A methionine sits in a loop of the target, the omega subunit of DNA-directed RNA polymerase from an Armatimonadota bacterium. Nearby, a helix presents a tyrosine and a valine among acidic side chains. The binder is a 124-residue nanobody, numbered sequentially along its chain rather than by an antibody convention. Every structure and outcome here is a computed view of the interface, and none is a laboratory measurement.

Target sequence: MSTRPPVCAETEGKRRNTYELVVLAAKRARQLREGAMCLVEPQPANPLTAALAEIAEGKIDSEYVQEVAEG

Starting nanobody: QVKLEESGGGLVQAGGSLRLSCAASERTSGTLTFAWFRQAPGAEREFVAVIILRSGRAYYADSVKGRFTISRDNAKVTVYLQMNNLKREDTAVYFCAVEVLNIYGGSRSYPPYWGQGTQVTVSS

Each trial edits the parent sequence, meaning the best design so far, and is compared with it.

The first trial makes S55R and Y59F in CDR2. Binder Ser55 hydrogen-bonds to target Glu67, while binder Tyr59 packs against target Asp61 and Tyr64 and hydrogen-bonds to Asp61 and the Tyr64 backbone. In this model, the edits leave the binder far worse at binding. Arg55 forms a salt bridge with target Glu63, but Phe59 rests only on target Lys59. The new charge pair probably cannot repay the lost hydrogen bonds.

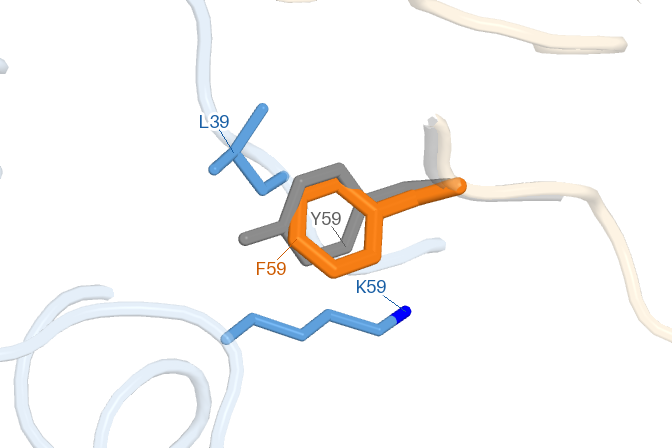
Y59F near target Leu39 and Lys59, with the old binder overlaid on the new pose; close-ups show old side chains gray, new ones orange and target residues blue. Here and below, any dashes link polar atoms that lie close in one sampled model; only those that persist from model to model count as bonds in the text.

The next trial pairs S55L with Y110V, again replacing the serine bonded to target Glu67. In CDR3, binder Tyr110 lies against target Glu34, Ala36 and Val68 and shares a backbone hydrogen bond with Glu34. The predicted consequence for complex formation is a large loss. No reliable pose emerges, so neither the missing hydroxyl nor the missing ring can be singled out.

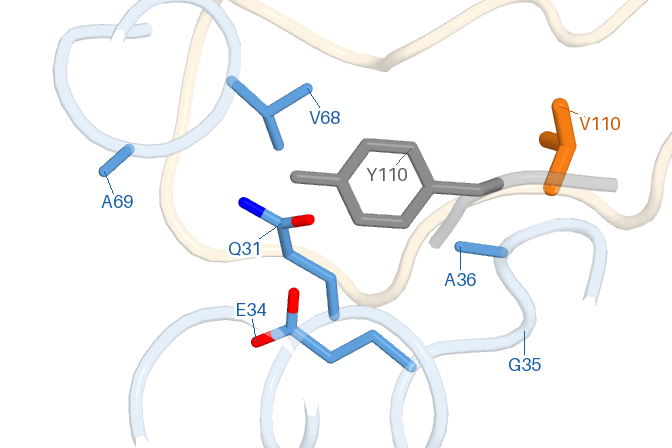
Y110V beside target Gln31, Glu34 to Ala36, Val68 and Ala69.

A35R is then combined with S55R. Binder Ala35, in CDR1, touches target Met37, and the serine is the partner of target Glu67. Predicted affinity stands far below that of the parent sequence. The model cannot place the binder with confidence. Arginine may crowd the methionine, although S55R could also be responsible.

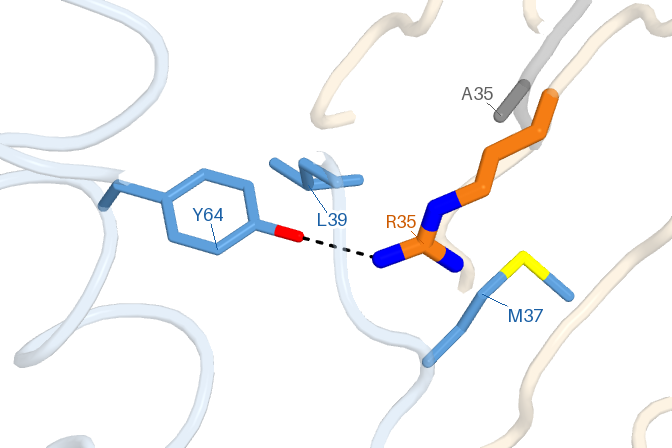
A35R with target Met37, Leu39 and Tyr64.

L32I and Y59F alter the CDR1 leucine resting on target Val68 and Gly71 and the tyrosine bonded to target Asp61 and Tyr64. The binder appears worse at binding in the model. Ile32 keeps the leucine's contacts, whereas Phe59 packs on target Lys59 and Tyr64 without hydrogen bonds. Both trials containing Y59F thus suggest that the hydroxyl matters, though neither isolates it.

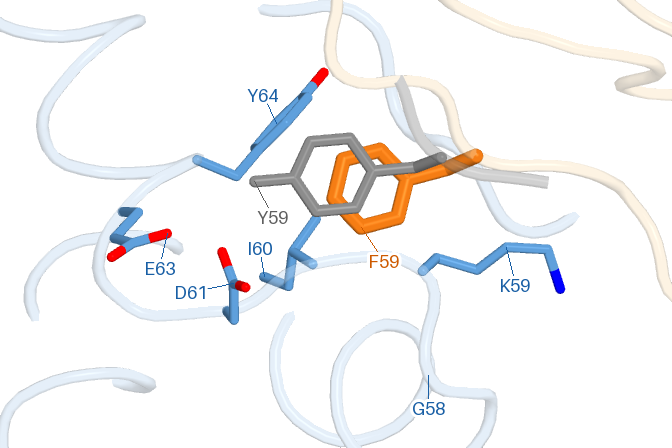
Y59F beside target Gly58 to Asp61, Glu63 and Tyr64.

G30S changes a CDR1 glycine with no stable target contact. The computed effect on complex formation is negligible, and the parent sequence stays. Ser30 also finds no partner. Elsewhere, binder Arg108 gains a hydrogen bond to the backbone of target Val68 while binder Ser55 loses its bond to target Glu67, changes that may offset each other.

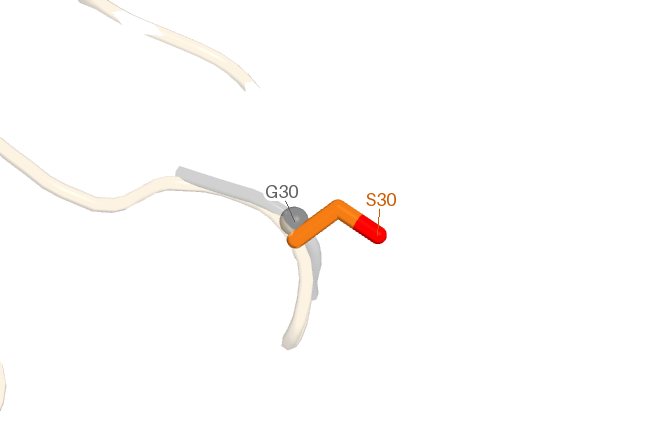
G30S, with no target residue near enough to draw.

T31N in CDR1 and P111E in CDR3 replace residues that have no lasting contact with the target. Predicted affinity rises above that of the parent sequence, and both edits are carried forward. Binder Asn31 hydrogen-bonds to the backbone of target Glu67, and binder Thr33 now packs on target Tyr64. Glu111 finds no steady partner. The amide's bond is a plausible cause, but the edits are not tested apart.

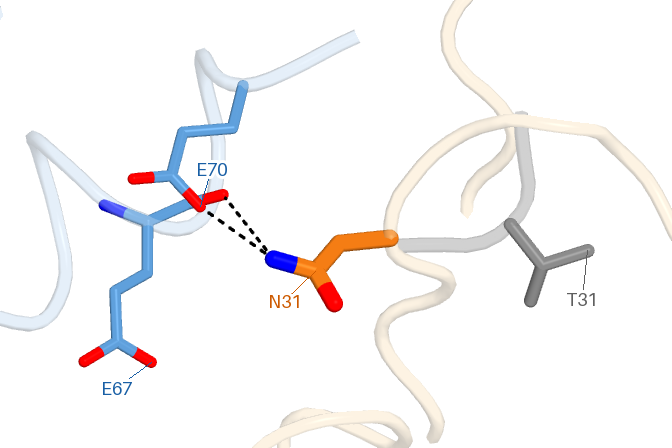
T31N near target Glu67 and Glu70, with the old binder overlaid on the new pose.

Next come T33I and Y110T. The threonine touches target Tyr64, and the tyrosine now covers target Gln31, Glu34, Gly35, Ala36 and Val68. In this model, the pair makes binding much weaker. Ile33 meets target Met37 instead, while Thr110 only grazes target Gly35 and lacks the backbone bond to Glu34. A short side chain probably cannot span the surface that the ring covers.

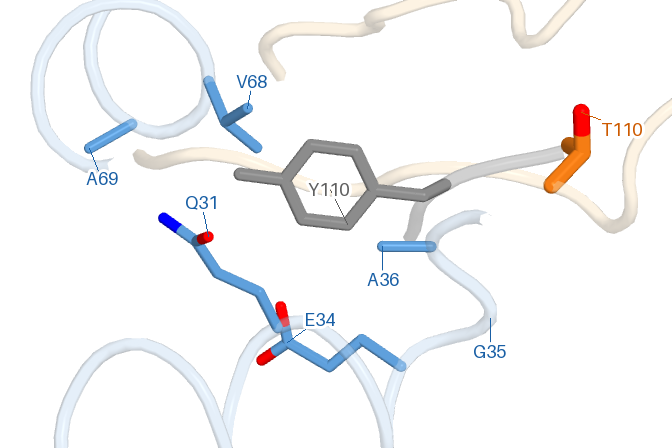
Y110T beside target Gln31, Glu34 to Ala36, Val68 and Ala69.

E99Q and P112I both fall in CDR3. Binder Glu99 packs on target Ala36 and Met37 and hydrogen-bonds to the Met37 backbone, while binder Pro112 brushes target Gly35 and Met37. The prediction for complex formation is a gain, and both edits join the parent sequence. Gln99 preserves the glutamate's contacts, and Ile112 and the framework's Phe37 now pack against the methionine. Fuller enclosure of that nonpolar side chain may help, as may removing a negative charge near an acidic surface.

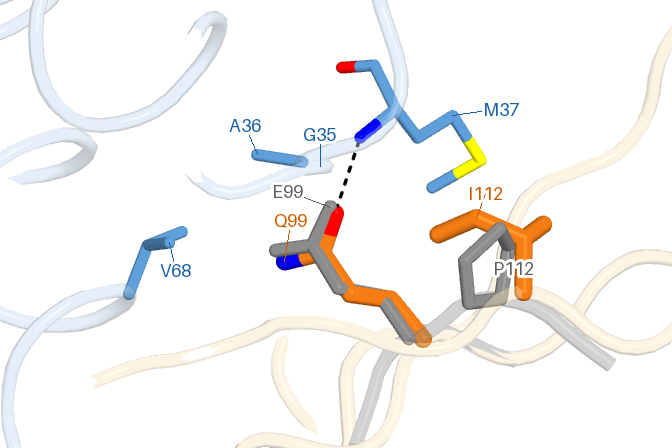
E99Q and P112I with target Gly35, Ala36, Met37 and Val68.

L53W replaces a CDR2 leucine that makes no steady contact with the target. Modelled affinity exceeds that of the parent sequence, so the edit is kept. Trp53 has no stable target contact either. However, binder Asn31 adds hydrogen bonds to the backbone of target Val68 and Glu70, and binder Ile52 reaches Val68. The benefit seems indirect, perhaps arising from how the larger ring positions the neighboring loops.

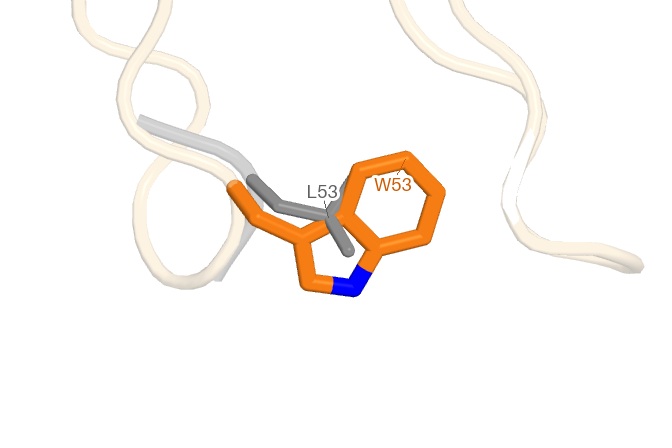
L53W, with no target residue near enough to draw.

Q99E and L101D change the glutamine against target Ala36 and Met37 and the CDR3 leucine against target Ala69. The model suggests that the binder becomes worse at binding. Glu99 retains the glutamine's contacts, but Asp101 loses hold of the target. Lost nonpolar packing and added negative charge near the target's glutamates are both reasonable explanations.

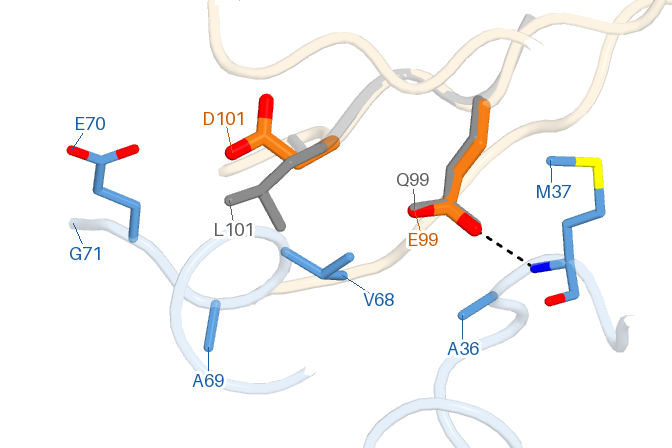
Q99E and L101D with target Ala36, Met37 and Val68 to Gly71.

The following trial makes R57Y and S109R. In CDR2, binder Arg57 lies along target Glu63 and Glu67 and forms a salt bridge with the latter; binder Ser109 just reaches target Glu34. The expected result for complex formation is a loss. Tyr57 hydrogen-bonds to target Asp61 and packs on Glu63 but leaves Glu67, and Arg109 remains marginal. A neutral ring may suit this acidic patch less well than arginine does.

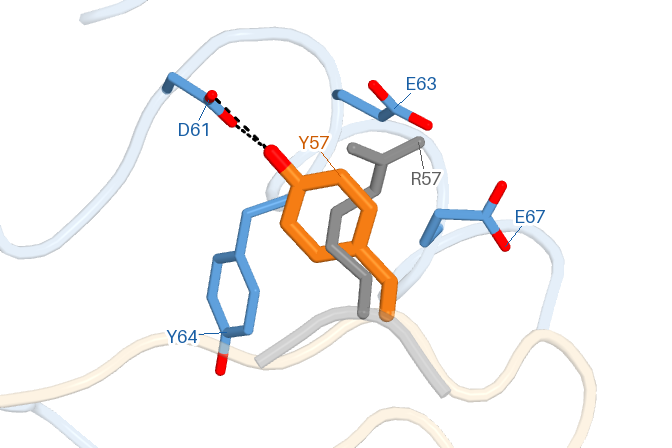
R57Y among target Asp61, Glu63, Tyr64 and Glu67.

I52S and R57G shorten the CDR2 isoleucine that packs on target Tyr64, Glu67 and Val68 and the arginine paired with Glu67. Computed affinity falls far below that of the parent sequence. Ser52 hydrogen-bonds to Glu67 but no longer reaches Tyr64 or Val68, and Gly57 has no steady contact. The new bond is apparently a poor exchange for hydrophobic packing and a salt bridge.

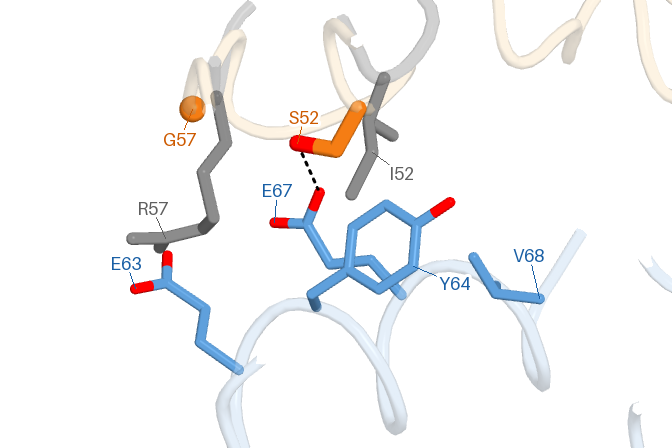
I52S and R57G facing target Glu63, Tyr64, Glu67 and Val68.

R54P is tried with Y110L. Binder Arg54, in CDR2, forms a salt bridge with target Glu70. The tyrosine covers target Gln31 and Glu34 to Ala36, with hydrogen bonds to the backbone of Glu34 and Val68. In the model, binding is much poorer. Pro54 loses the salt bridge, and Leu110 still packs on Glu34 to Ala36 but gives up Gln31 and the hydrogen bonds. Either loss could contribute, as could proline's constraint on the loop.

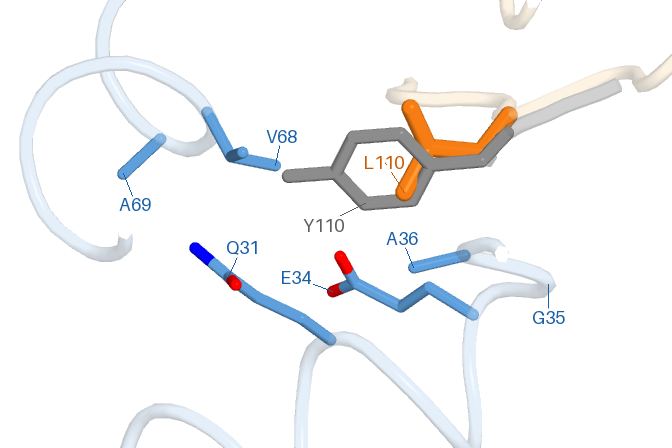
Y110L beside target Gln31, Glu34 to Ala36, Val68 and Ala69.

Q99I and L101I replace the glutamine at target Ala36 and Met37 and the leucine at target Ala69. Complex formation is predicted to suffer a large loss. No dependable pose is found, so contacts cannot explain the result. Isoleucine branches close to the backbone, and introducing it twice might distort CDR3.

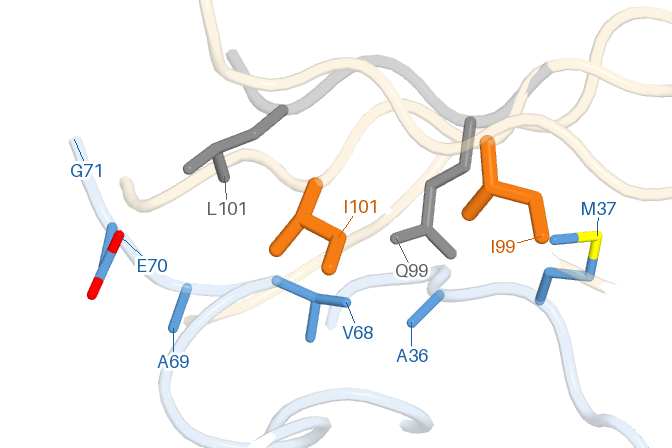
Q99I and L101I overlaid on the parent's pose, with target Ala36, Met37 and Val68 to Gly71.

I52G on its own removes the side chain lying on target Tyr64, Glu67 and Val68. Expected affinity stands below that of the parent sequence. Gly52 scarcely meets Glu67, and although binder Trp53 now contacts that glutamate, binder Arg57 loses its salt bridge to it. The isoleucine probably both covers the helix and helps arrange CDR2 around it.

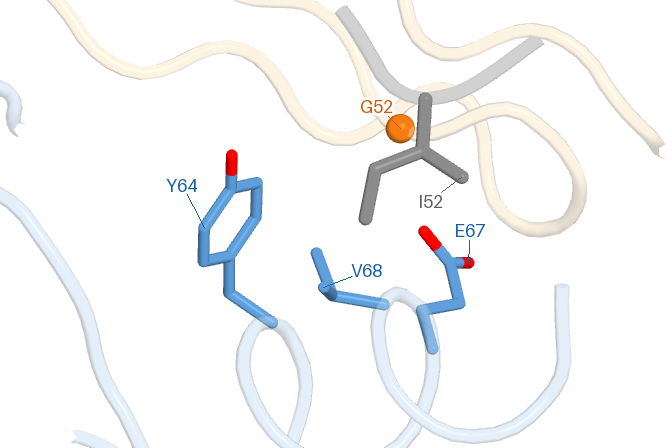
I52G opposite target Tyr64, Glu67 and Val68.

Q99M alone changes the glutamine that packs on target Ala36 and Met37 and bonds to the Met37 backbone. In this model, it leaves the binder far worse at binding. Met99 keeps those contacts and adds target Val68, while binder Thr33 loses target Tyr64 and binder Ile52 loses Val68. The contacts explain so large a drop poorly. Taken with the glutamate and isoleucine variants, it suggests that this position prefers a polar tip.

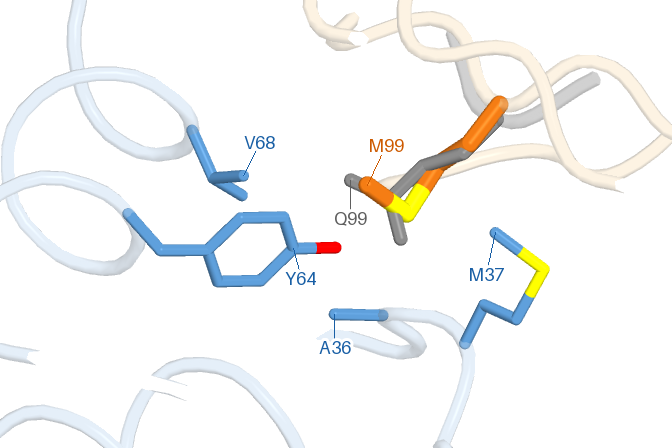
Q99M with target Ala36, Met37, Tyr64 and Val68.

Y110K replaces the tyrosine that covers target Gln31 and Glu34 to Ala36 and bonds to the backbone of Glu34 and Val68. The computed consequence for complex formation is a large loss. The binder has no convincing pose, despite offering a positive charge near Glu34. This edit isolates the position, and together with the valine, threonine and leucine variants it suggests that the broad tyrosine ring is hard to replace.

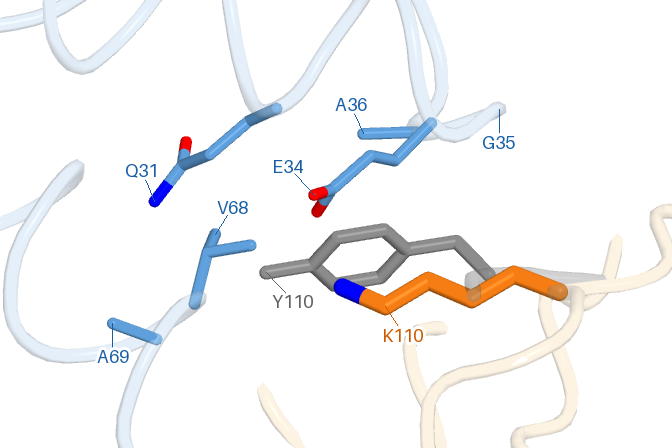
Y110K beside target Gln31, Glu34 to Ala36, Val68 and Ala69.

The best design overall is the one reached with L53W, which also carries T31N, E99Q, P111E and P112I. Its interface is modelled with confidence, and it is predicted to bind far better than the starting nanobody.

Final nanobody: QVKLEESGGGLVQAGGSLRLSCAASERTSGNLTFAWFRQAPGAEREFVAVIIWRSGRAYYADSVKGRFTISRDNAKVTVYLQMNNLKREDTAVYFCAVQVLNIYGGSRSYEIYWGQGTQVTVSS

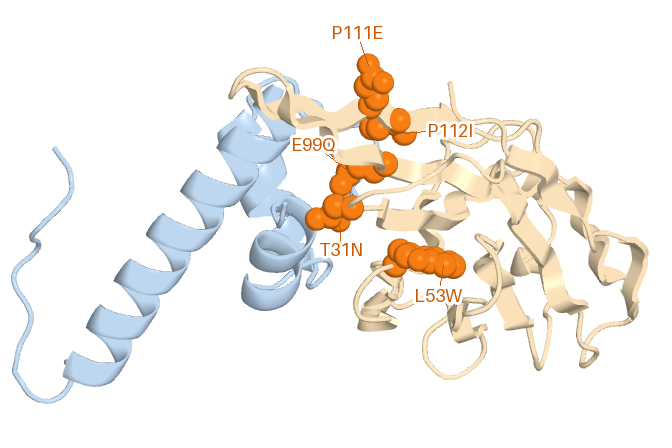
The final complex, with the target pale blue, the binder pale orange and side chains that differ from the start as orange spheres.

The predictions favor a binder that holds both the target's methionine loop and its acidic helix. Around target Met37, they favor close nonpolar packing from binder Ala35, Phe37 and Ile112, with a polar, preferably neutral glutamine at binder position 99. Binder Tyr110 covers the adjoining stretch from target Glu34 to Ala36. In the framework, binder Arg45 pairs with target Glu41 and binder Phe47 rests on target Leu39 and Lys59, although no trial edits them.

Along the helix, the predictions favor hydrophobic side chains at binder positions 52 and 101, against target Tyr64, Val68 and Ala69, and arginines at binder positions 54 and 57, against target Glu70 and Glu67. They also favor hydrogen bonding from binder Tyr59 to target Asp61 and from binder Asn31 to the target backbone near the helix end, with tryptophan at binder position 53 helping indirectly. They most clearly disfavor glycine at binder position 52, methionine at 99 and lysine at 110. Paired edits further caution against other replacements for Tyr110, a large side chain at 55, loss of the Tyr59 hydroxyl, and added negative charge at 99 and 101.